Biochemist: The target is a DnaJ domain-containing protein from Clostridium: MDNLYDILQIDDKTRDIEIKKAYIKMLRKYPPEKCSEEFKKIREAYEILIDPVLKAEYNAFINHKDNINEYRKKVTMH

The starting nanobody, numbered sequentially like the target, is: DVQLVESGGGLVQPGGSLRLSCAASESLSSFYRMAWYRQGPGEQRELVAVISSDGSTAYADSVKGRFTISRDNAKNMVYLLMSNLRPEDTAVYYCNRLGRGPWGQGTQVTVSS

A model of the two together, with the target as the first chain:
């Protein structure tokens, strides 16, 4: 199951304005009228990660399973 | 708005089992993920189980191996099978899409000897 940060191609340190920009970028890549399943995933990720309460609930849920910061560091250090 | 009706809660002894049900007023296929949340006395709401439209599942560590989420899209139903229940599982359980409301009334699960 893909985590929500990976769906938007961001990390857990991304600020709200940049989360919104990432959402818009993903919608351009996967337009809702052509990519309805991808759109559902992208909208879900945005709605959760932009809301402080929903984000905190999600982060607690993935805490043990997800090393998102370590994954992002490894990808960017190449 | 989607209306969600949770049922199947009750009083059980430690080690017992319950199956929770969630009836949705609209097709579940419009949502990518469905989830169960719970809120214990004086606690913050916790996401405990998630199921995606492709049937893949994930669980909070506190319930992993004891709870099983499932969905029946034809019936617009989501289920939570809870096994080996413990007093710390005592909570109001809510079904929803992964994310914002609307929230149903929930169903109370009380685990007490």
């Amino acid at each position: 199951m893909d985590n929500l940060y990976d769906i938007l191609q961001i990390d857990d340190k991304t600020r709200d304005i940049e989360i919104k920009k990432a959402y818009i970028k993903m919608l351009r890549k996967y337009p809702p009228e052509k990519c309805s399943e991808e759109f559902k995933k992208i909208r879900e990720a945005y709605e959760i990660l932009i809301d402080p309460v929903l984000k905190a609930e999600y982060n607690a849920f993935i805490n043990h399973k997800d090393n998102i910061n370590e994954y992002r560091k490894k990808v960017t250090m190449h | 708005d989607v209306q969600l009706v949770e049922s199947g809660g009750g009083l059980v002894q430690p080690g017992g089992s319950l199956r929770l049900s969630c009836a949705a007023s609209e097709s579940l296929s419009s949502f990518y993920r469905m989830a169960w949340y719970r809120q214990g006395p004086g606690e913050q709401r916790e996401l405990v189980a998630v199921i995606s439209s492709d049937g893949s599942t994930a669980y909070a560590d506190s319930v992993k191996g004891r709870f099983t989420i499932s969905r029946d899209n034809a019936k617009n139903m989501v289920y939570l099978l809870m096994s080996n229940l413990r007093p710390e599982d005592t909570a109001v359980y809510y079904c929803n899409r992964l994310g914002r409301g609307p929230w149903g009334q929930g169903t109370q699960v009380t685990v007490s000897s």

Structural biologist: All structures and outcomes here are computed predictions, and real binding may differ.

Biochemist: What happens with the binder replacements Tyr32 to Val, Arg33 to Lys and Arg97 to Phe?

Structural biologist: In CDR1, Tyr32 rests against the target's Lys41, while Arg33 contacts its Met1 and Asp2 and forms a salt bridge with its Glu44. Arg97, in CDR3, pairs with target Glu47. Predicted affinity is far lower. The variant cannot be placed reliably, and no single replacement can be blamed.

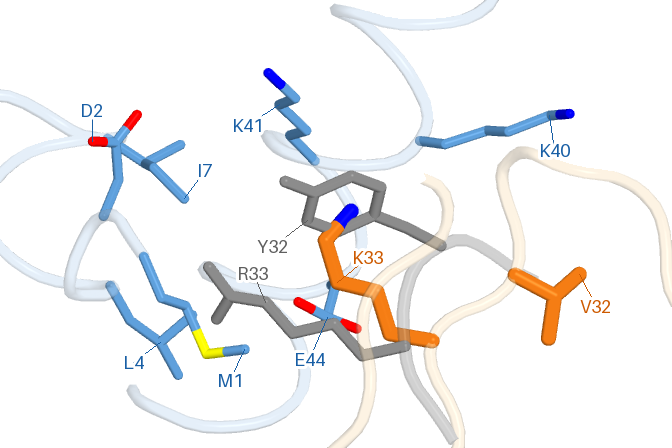
Arg33 to Lys and Tyr32 to Val, overlaid on the earlier pose near target Lys41 and Glu44, with old side chains gray, new ones orange and target residues blue. Dashes in these pictures mark polar contacts in a single prediction; the text counts only contacts that most of the models share.

Biochemist: And Tyr32 to Phe, Val50 to Phe and Ser56 to Met?

Structural biologist: In CDR2, Val50 lies against target Met1 and Phe61, and Ser56 grazes that methionine. This variant is expected to be a much weaker binder. Its placement is uncertain; the bulkier CDR2 side chains may crowd the site.

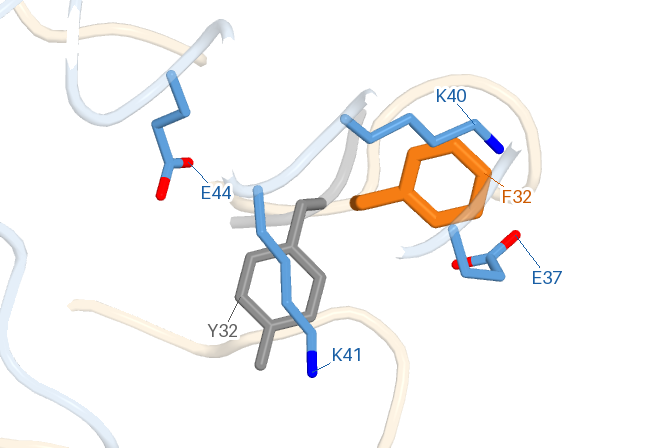
Tyr32 to Phe, overlaid on the earlier pose near target Lys41.

Biochemist: What about Tyr32 to Phe with Tyr59 to His?

Structural biologist: Tyr32 leans on target Lys41, and Tyr59 in CDR2 just brushes target Phe61. Predicted affinity is about the same. Both contacts persist, suggesting that position 32 can do without its hydroxyl.

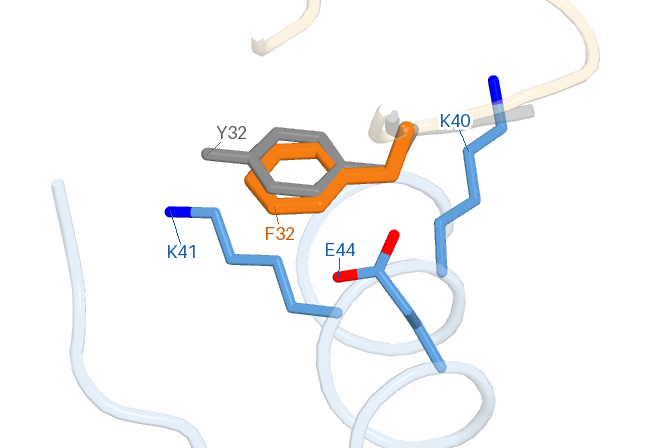
Tyr32 to Phe beside target Lys40, Lys41 and Glu44.

Biochemist: Suppose we combine Arg33 to Glu, Thr57 to Leu and Leu98 to Val?

Structural biologist: Arg33 pairs with target Glu44, Thr57 in CDR2 skims target Met1, and Leu98 in CDR3 sits against target Glu44 and Ile48. The modelled interface deteriorates sharply. No dependable pose emerges; repulsion between the new glutamate and target Glu44 could contribute.

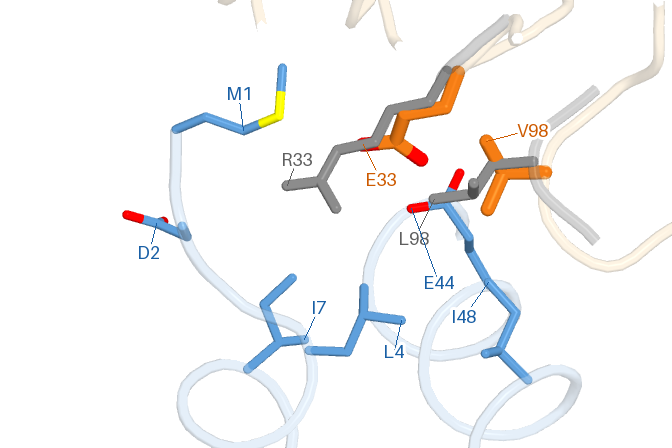
Arg33 to Glu and Leu98 to Val, overlaid on the earlier pose near target Glu44 and Ile48.

Biochemist: What does Met34 to Leu do alone?

Structural biologist: This CDR1 methionine has no lasting contact with the target. Predicted binding is essentially unchanged. Leucine makes none either, so the starting nanobody remains the best design so far.

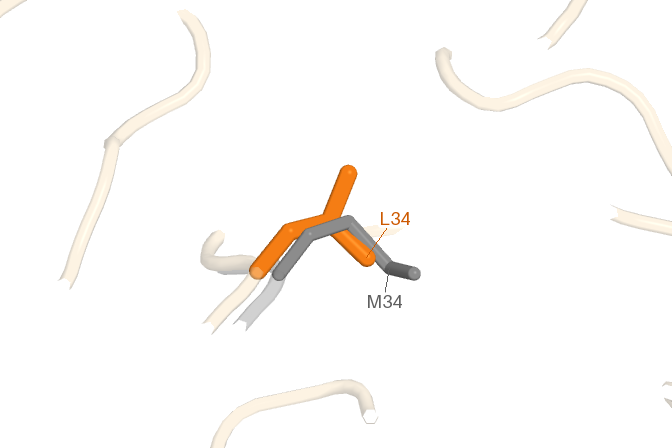
Met34 to Leu, with no target residue close enough to draw.

Biochemist: How about Ser52 to Asn, Ala58 to Tyr and Arg100 to Lys?

Structural biologist: In CDR2, Ser52 grazes target Met1, and Ala58 touches both it and target Phe61. Arg100 in CDR3 lies along target Leu54. The variant is expected to bind about as well. Asn52 brushes target Asp2, Tyr58 keeps only the phenylalanine contact, and Lys100 meets target Glu47. Binder Arg33 and Val50 lose target Met1, so gains and losses may cancel.

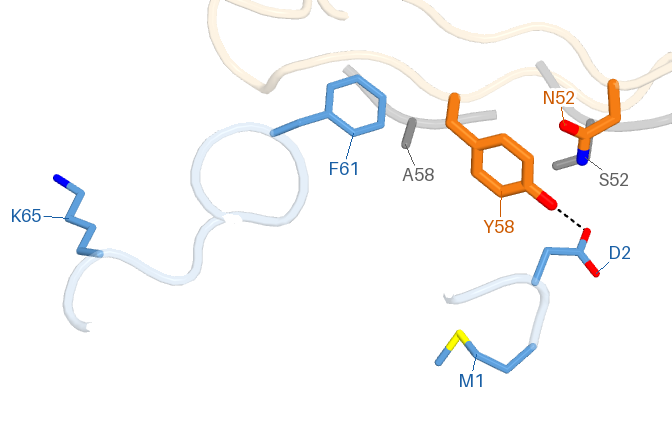
Ala58 to Tyr and Ser52 to Asn near target Met1, Asp2 and Phe61.

Biochemist: And Tyr32 to Leu with Gly99 to Asp?

Structural biologist: Tyr32 contacts target Lys41, while Gly99 in CDR3 lightly touches target Ile48 and Leu54. The pair is predicted to weaken binding greatly. No pose is trustworthy, but losing the ring or adding charge beside hydrophobic residues might matter.

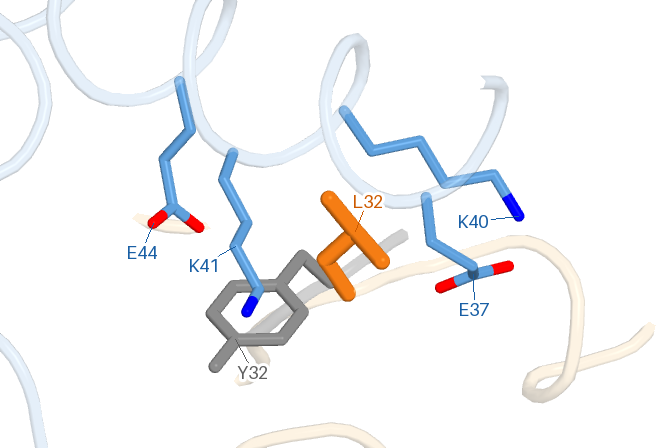
Tyr32 to Leu, overlaid on the earlier pose near target Lys41.

Biochemist: What follows from Tyr32 to Arg, Arg97 to Thr and Leu98 to Gly?

Structural biologist: The originals meet the target at Lys41, Glu47 and Ile48, respectively. Predicted affinity is much lower. The variant finds no clear position, perhaps because it gives up a ring, a salt bridge and a hydrophobic contact together.

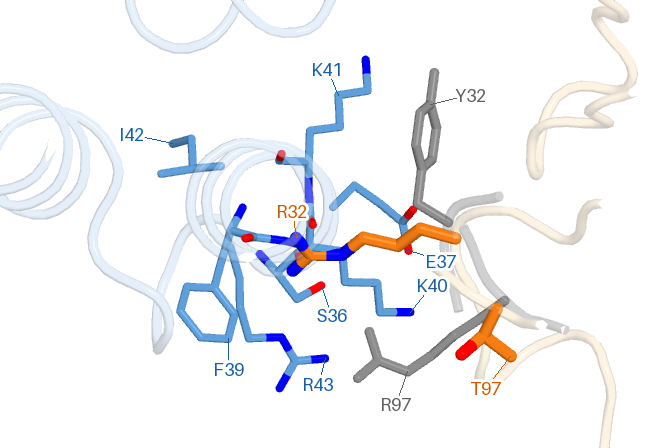
Tyr32 to Arg and Arg97 to Thr, overlaid on the earlier pose near target Lys40, Lys41 and Arg43.

Biochemist: What about Tyr32 to Gln, Ala58 to Gly and Leu98 to Lys?

Structural biologist: These residues cover the target's Lys41, its Met1 and Phe61, and its Glu44 and Ile48, respectively. The variant is predicted to bind far more weakly. Its pose is unresolved; the loss of nonpolar surface is a plausible cause.

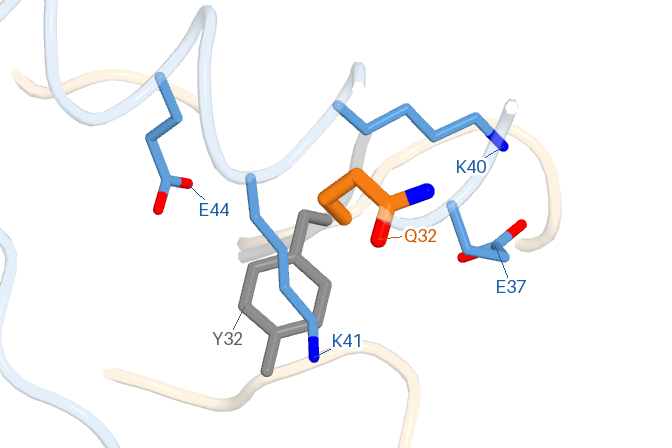
Tyr32 to Gln, overlaid on the earlier pose near target Lys41.

Biochemist: And Arg33 to Ser, Ile51 to Leu and Arg100 to Phe?

Structural biologist: Arg33 spans target Met1, Asp2 and Glu44, Ile51 in CDR2 skims that methionine, and Arg100 touches target Leu54. A much weaker binder is expected. With no reliable pose, the cause stays open.

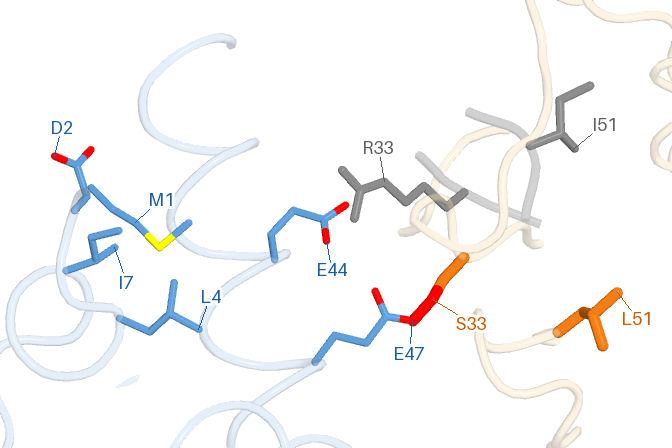
Arg33 to Ser and Ile51 to Leu near target Met1, Asp2 and Glu44.

Biochemist: What does Arg33 to Asn do by itself?

Structural biologist: Arg33 has its salt bridge to target Glu44 and a hydrogen bond to the backbone of target Asp2. Predicted affinity is higher, making this the best design so far. Asn33 hydrogen-bonds to target Glu44. Binder Ser56 gains a hydrogen bond to the backbone of target Met1, Leu98 reaches target Leu4, and Arg100 meets target Glu47. The shorter side chain may let neighboring loops settle closer.

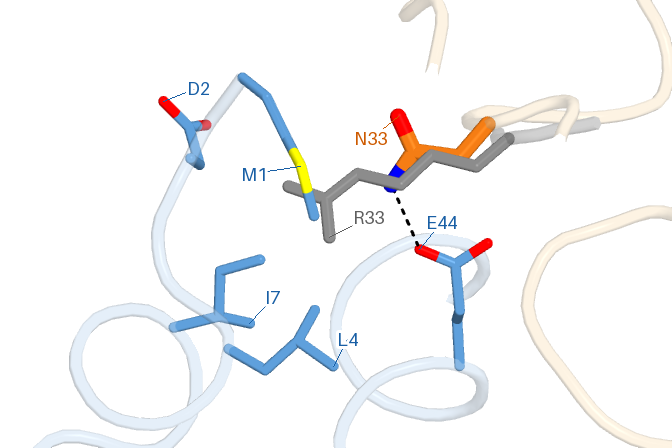
Arg33 to Asn near target Met1, Leu4 and Glu44.

Biochemist: Keeping Asn33, what about Gly99 to Asn?

Structural biologist: Gly99 only grazes target Leu54. The modelled interface deteriorates severely. No convincing pose remains, so this version of the loop may accommodate a side chain poorly.

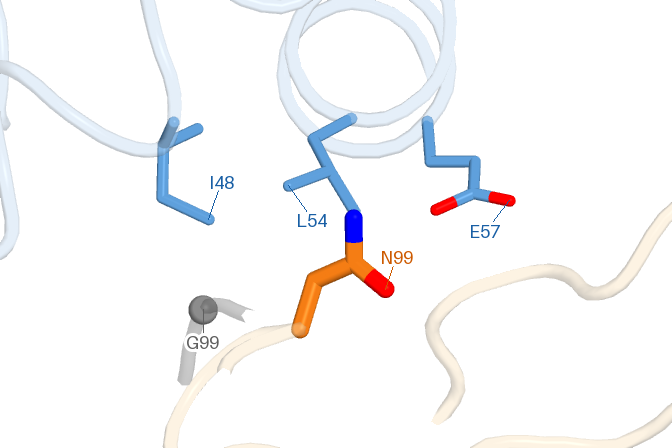
Gly99 to Asn, overlaid on the earlier pose near target Ile48, Leu54 and Glu57.

Biochemist: And Ala58 to Glu with Arg100 to Gln?

Structural biologist: Ala58 touches target Met1 and Phe61, and Arg100 now forms a salt bridge with target Glu47. The variant is predicted to bind more tightly and becomes the best design so far. Glu58 keeps both contacts, probably through its methylene groups. Gln100 hydrogen-bonds to target Asp51 and lies against target Leu54. In the framework, Asp61 gains a hydrogen bond to target Asn63, while Leu47 loses target Tyr58. Either replacement could be responsible.

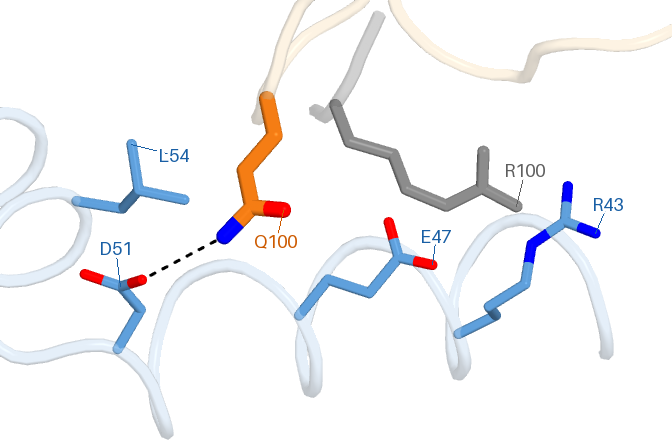
Arg100 to Gln near target Glu47, Asp51 and Leu54.

Biochemist: With those carried forward, what about Ser30 to Glu, Ser52 to Ile and Leu98 to Phe?

Structural biologist: Ser30 in CDR1 brushes target Lys40 and Arg43, Ser52 skims target Met1, and Leu98 nestles against target Leu4 and Ile48. Predicted affinity is far lower. The placement is unreliable, though crowding by the larger side chains is conceivable.

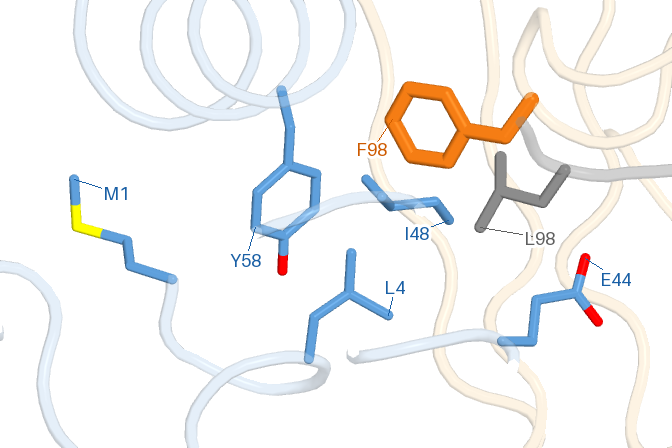
Leu98 to Phe near target Leu4 and Ile48.

Biochemist: And Leu98 to Val alone?

Structural biologist: Leu98 spans target Leu4 and Ile48. Shortening it is predicted to weaken binding greatly. Val98 reaches only the isoleucine, the pose shifts, and binder Ser56 and Asp61 lose their hydrogen bonds to the target. Leucine's reach apparently helps seat the nanobody.

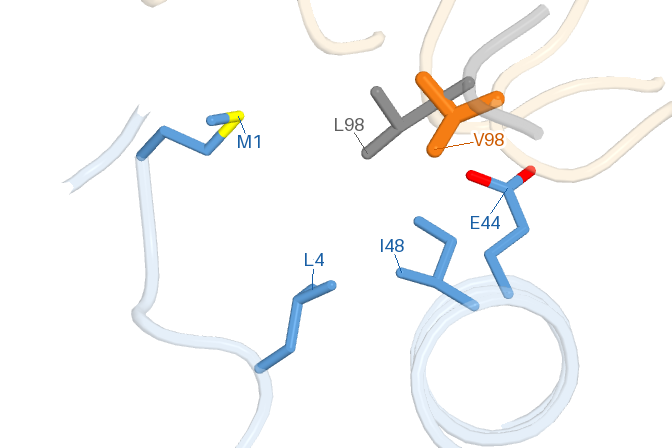
Leu98 to Val near target Leu4 and Ile48.

Biochemist: How about Ser30 to Arg, Tyr32 to Arg and Val50 to Gly?

Structural biologist: On the target, Ser30 grazes Lys40 and Arg43, Tyr32 lies along Lys40 and Lys41, and Val50 covers Met1 and Phe61. The variant is expected to be a weaker binder. Arg30 finds no steady partner, and Gly50 hardly reaches the target. Arg32 forms a salt bridge with target Asp2 but sits near the positive target Lys41. The pose shifts, and binder Ser29 and Asn33 lose backbone hydrogen bonds. Repulsion and lost packing may outweigh the new contacts.

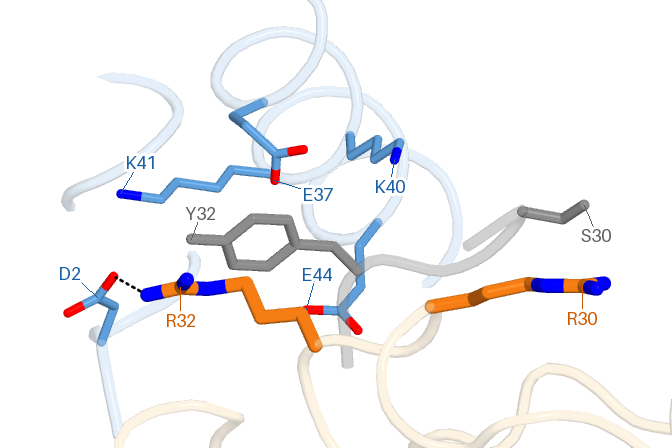
Tyr32 to Arg and Ser30 to Arg near target Asp2, Lys40 and Lys41.

Biochemist: And Asn33 to Tyr, Thr57 to Ala and Gly99 to Asn?

Structural biologist: Asn33 hydrogen-bonds to target Glu44, Thr57 skims target Met1, and Gly99 brushes target Ile48 and Leu54. The modelled interface improves greatly, and all three are kept. Tyr33 lies against the target's Met1, Leu4 and Ile7, retaining a backbone hydrogen bond to its Glu44. Ala57 stays peripheral. Asn99 contacts target Glu44 and Ile48 and hydrogen-bonds to target Glu47, which loses its salt bridge with binder Arg97. Binder Ser53 and Gln100 gain hydrogen bonds to target Glu37 and Glu57, respectively.

The ring plausibly suits that hydrophobic patch, but no replacement is isolated here. Since Asn99 fares badly in the earlier design, its effect seems to depend on its neighbors.

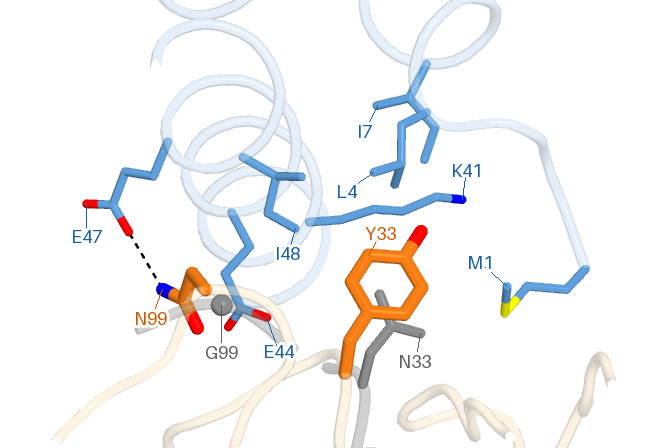
Asn33 to Tyr and Gly99 to Asn near target Met1, Leu4, Ile7, Glu44, Glu47 and Ile48.

Biochemist: Which design is best overall?

Structural biologist: That last variant, with Tyr33, Ala57, Glu58, Asn99 and Gln100. It has a confidently modelled interface and far higher predicted affinity than the start: DVQLVESGGGLVQPGGSLRLSCAASESLSSFYYMAWYRQGPGEQRELVAVISSDGSAEYADSVKGRFTISRDNAKNMVYLLMSNLRPEDTAVYYCNRLNQGPWGQGTQVTVSS

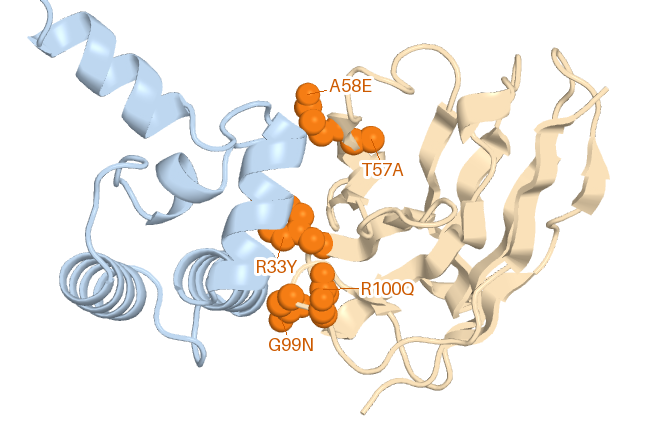
The final complex, with the target pale blue, the binder pale orange and side chains that differ from the start as orange spheres.

Biochemist: What does this target want from a binder?

Structural biologist: The predictions favor hydrophobic coverage bordered by hydrogen bonds. Binder Tyr33 covers the target's Met1, Leu4 and Ile7, and Leu98 meets its Ile48. Binder Leu47, Val50, Glu58 and Ala60 gather around target Phe61. An aromatic ring at binder position 32 suits the stems of the target's lysines, and neutral amides at 99 and 100 suit its Glu47 and Glu57, without needing the original salt bridges.

The predictions discourage shortening binder Leu98 or introducing Asn99 without its accompanying replacements. Less certainly, since they appear only in combinations, they disfavor a nonaromatic residue at binder position 32 and either glycine or a bulky ring at 50.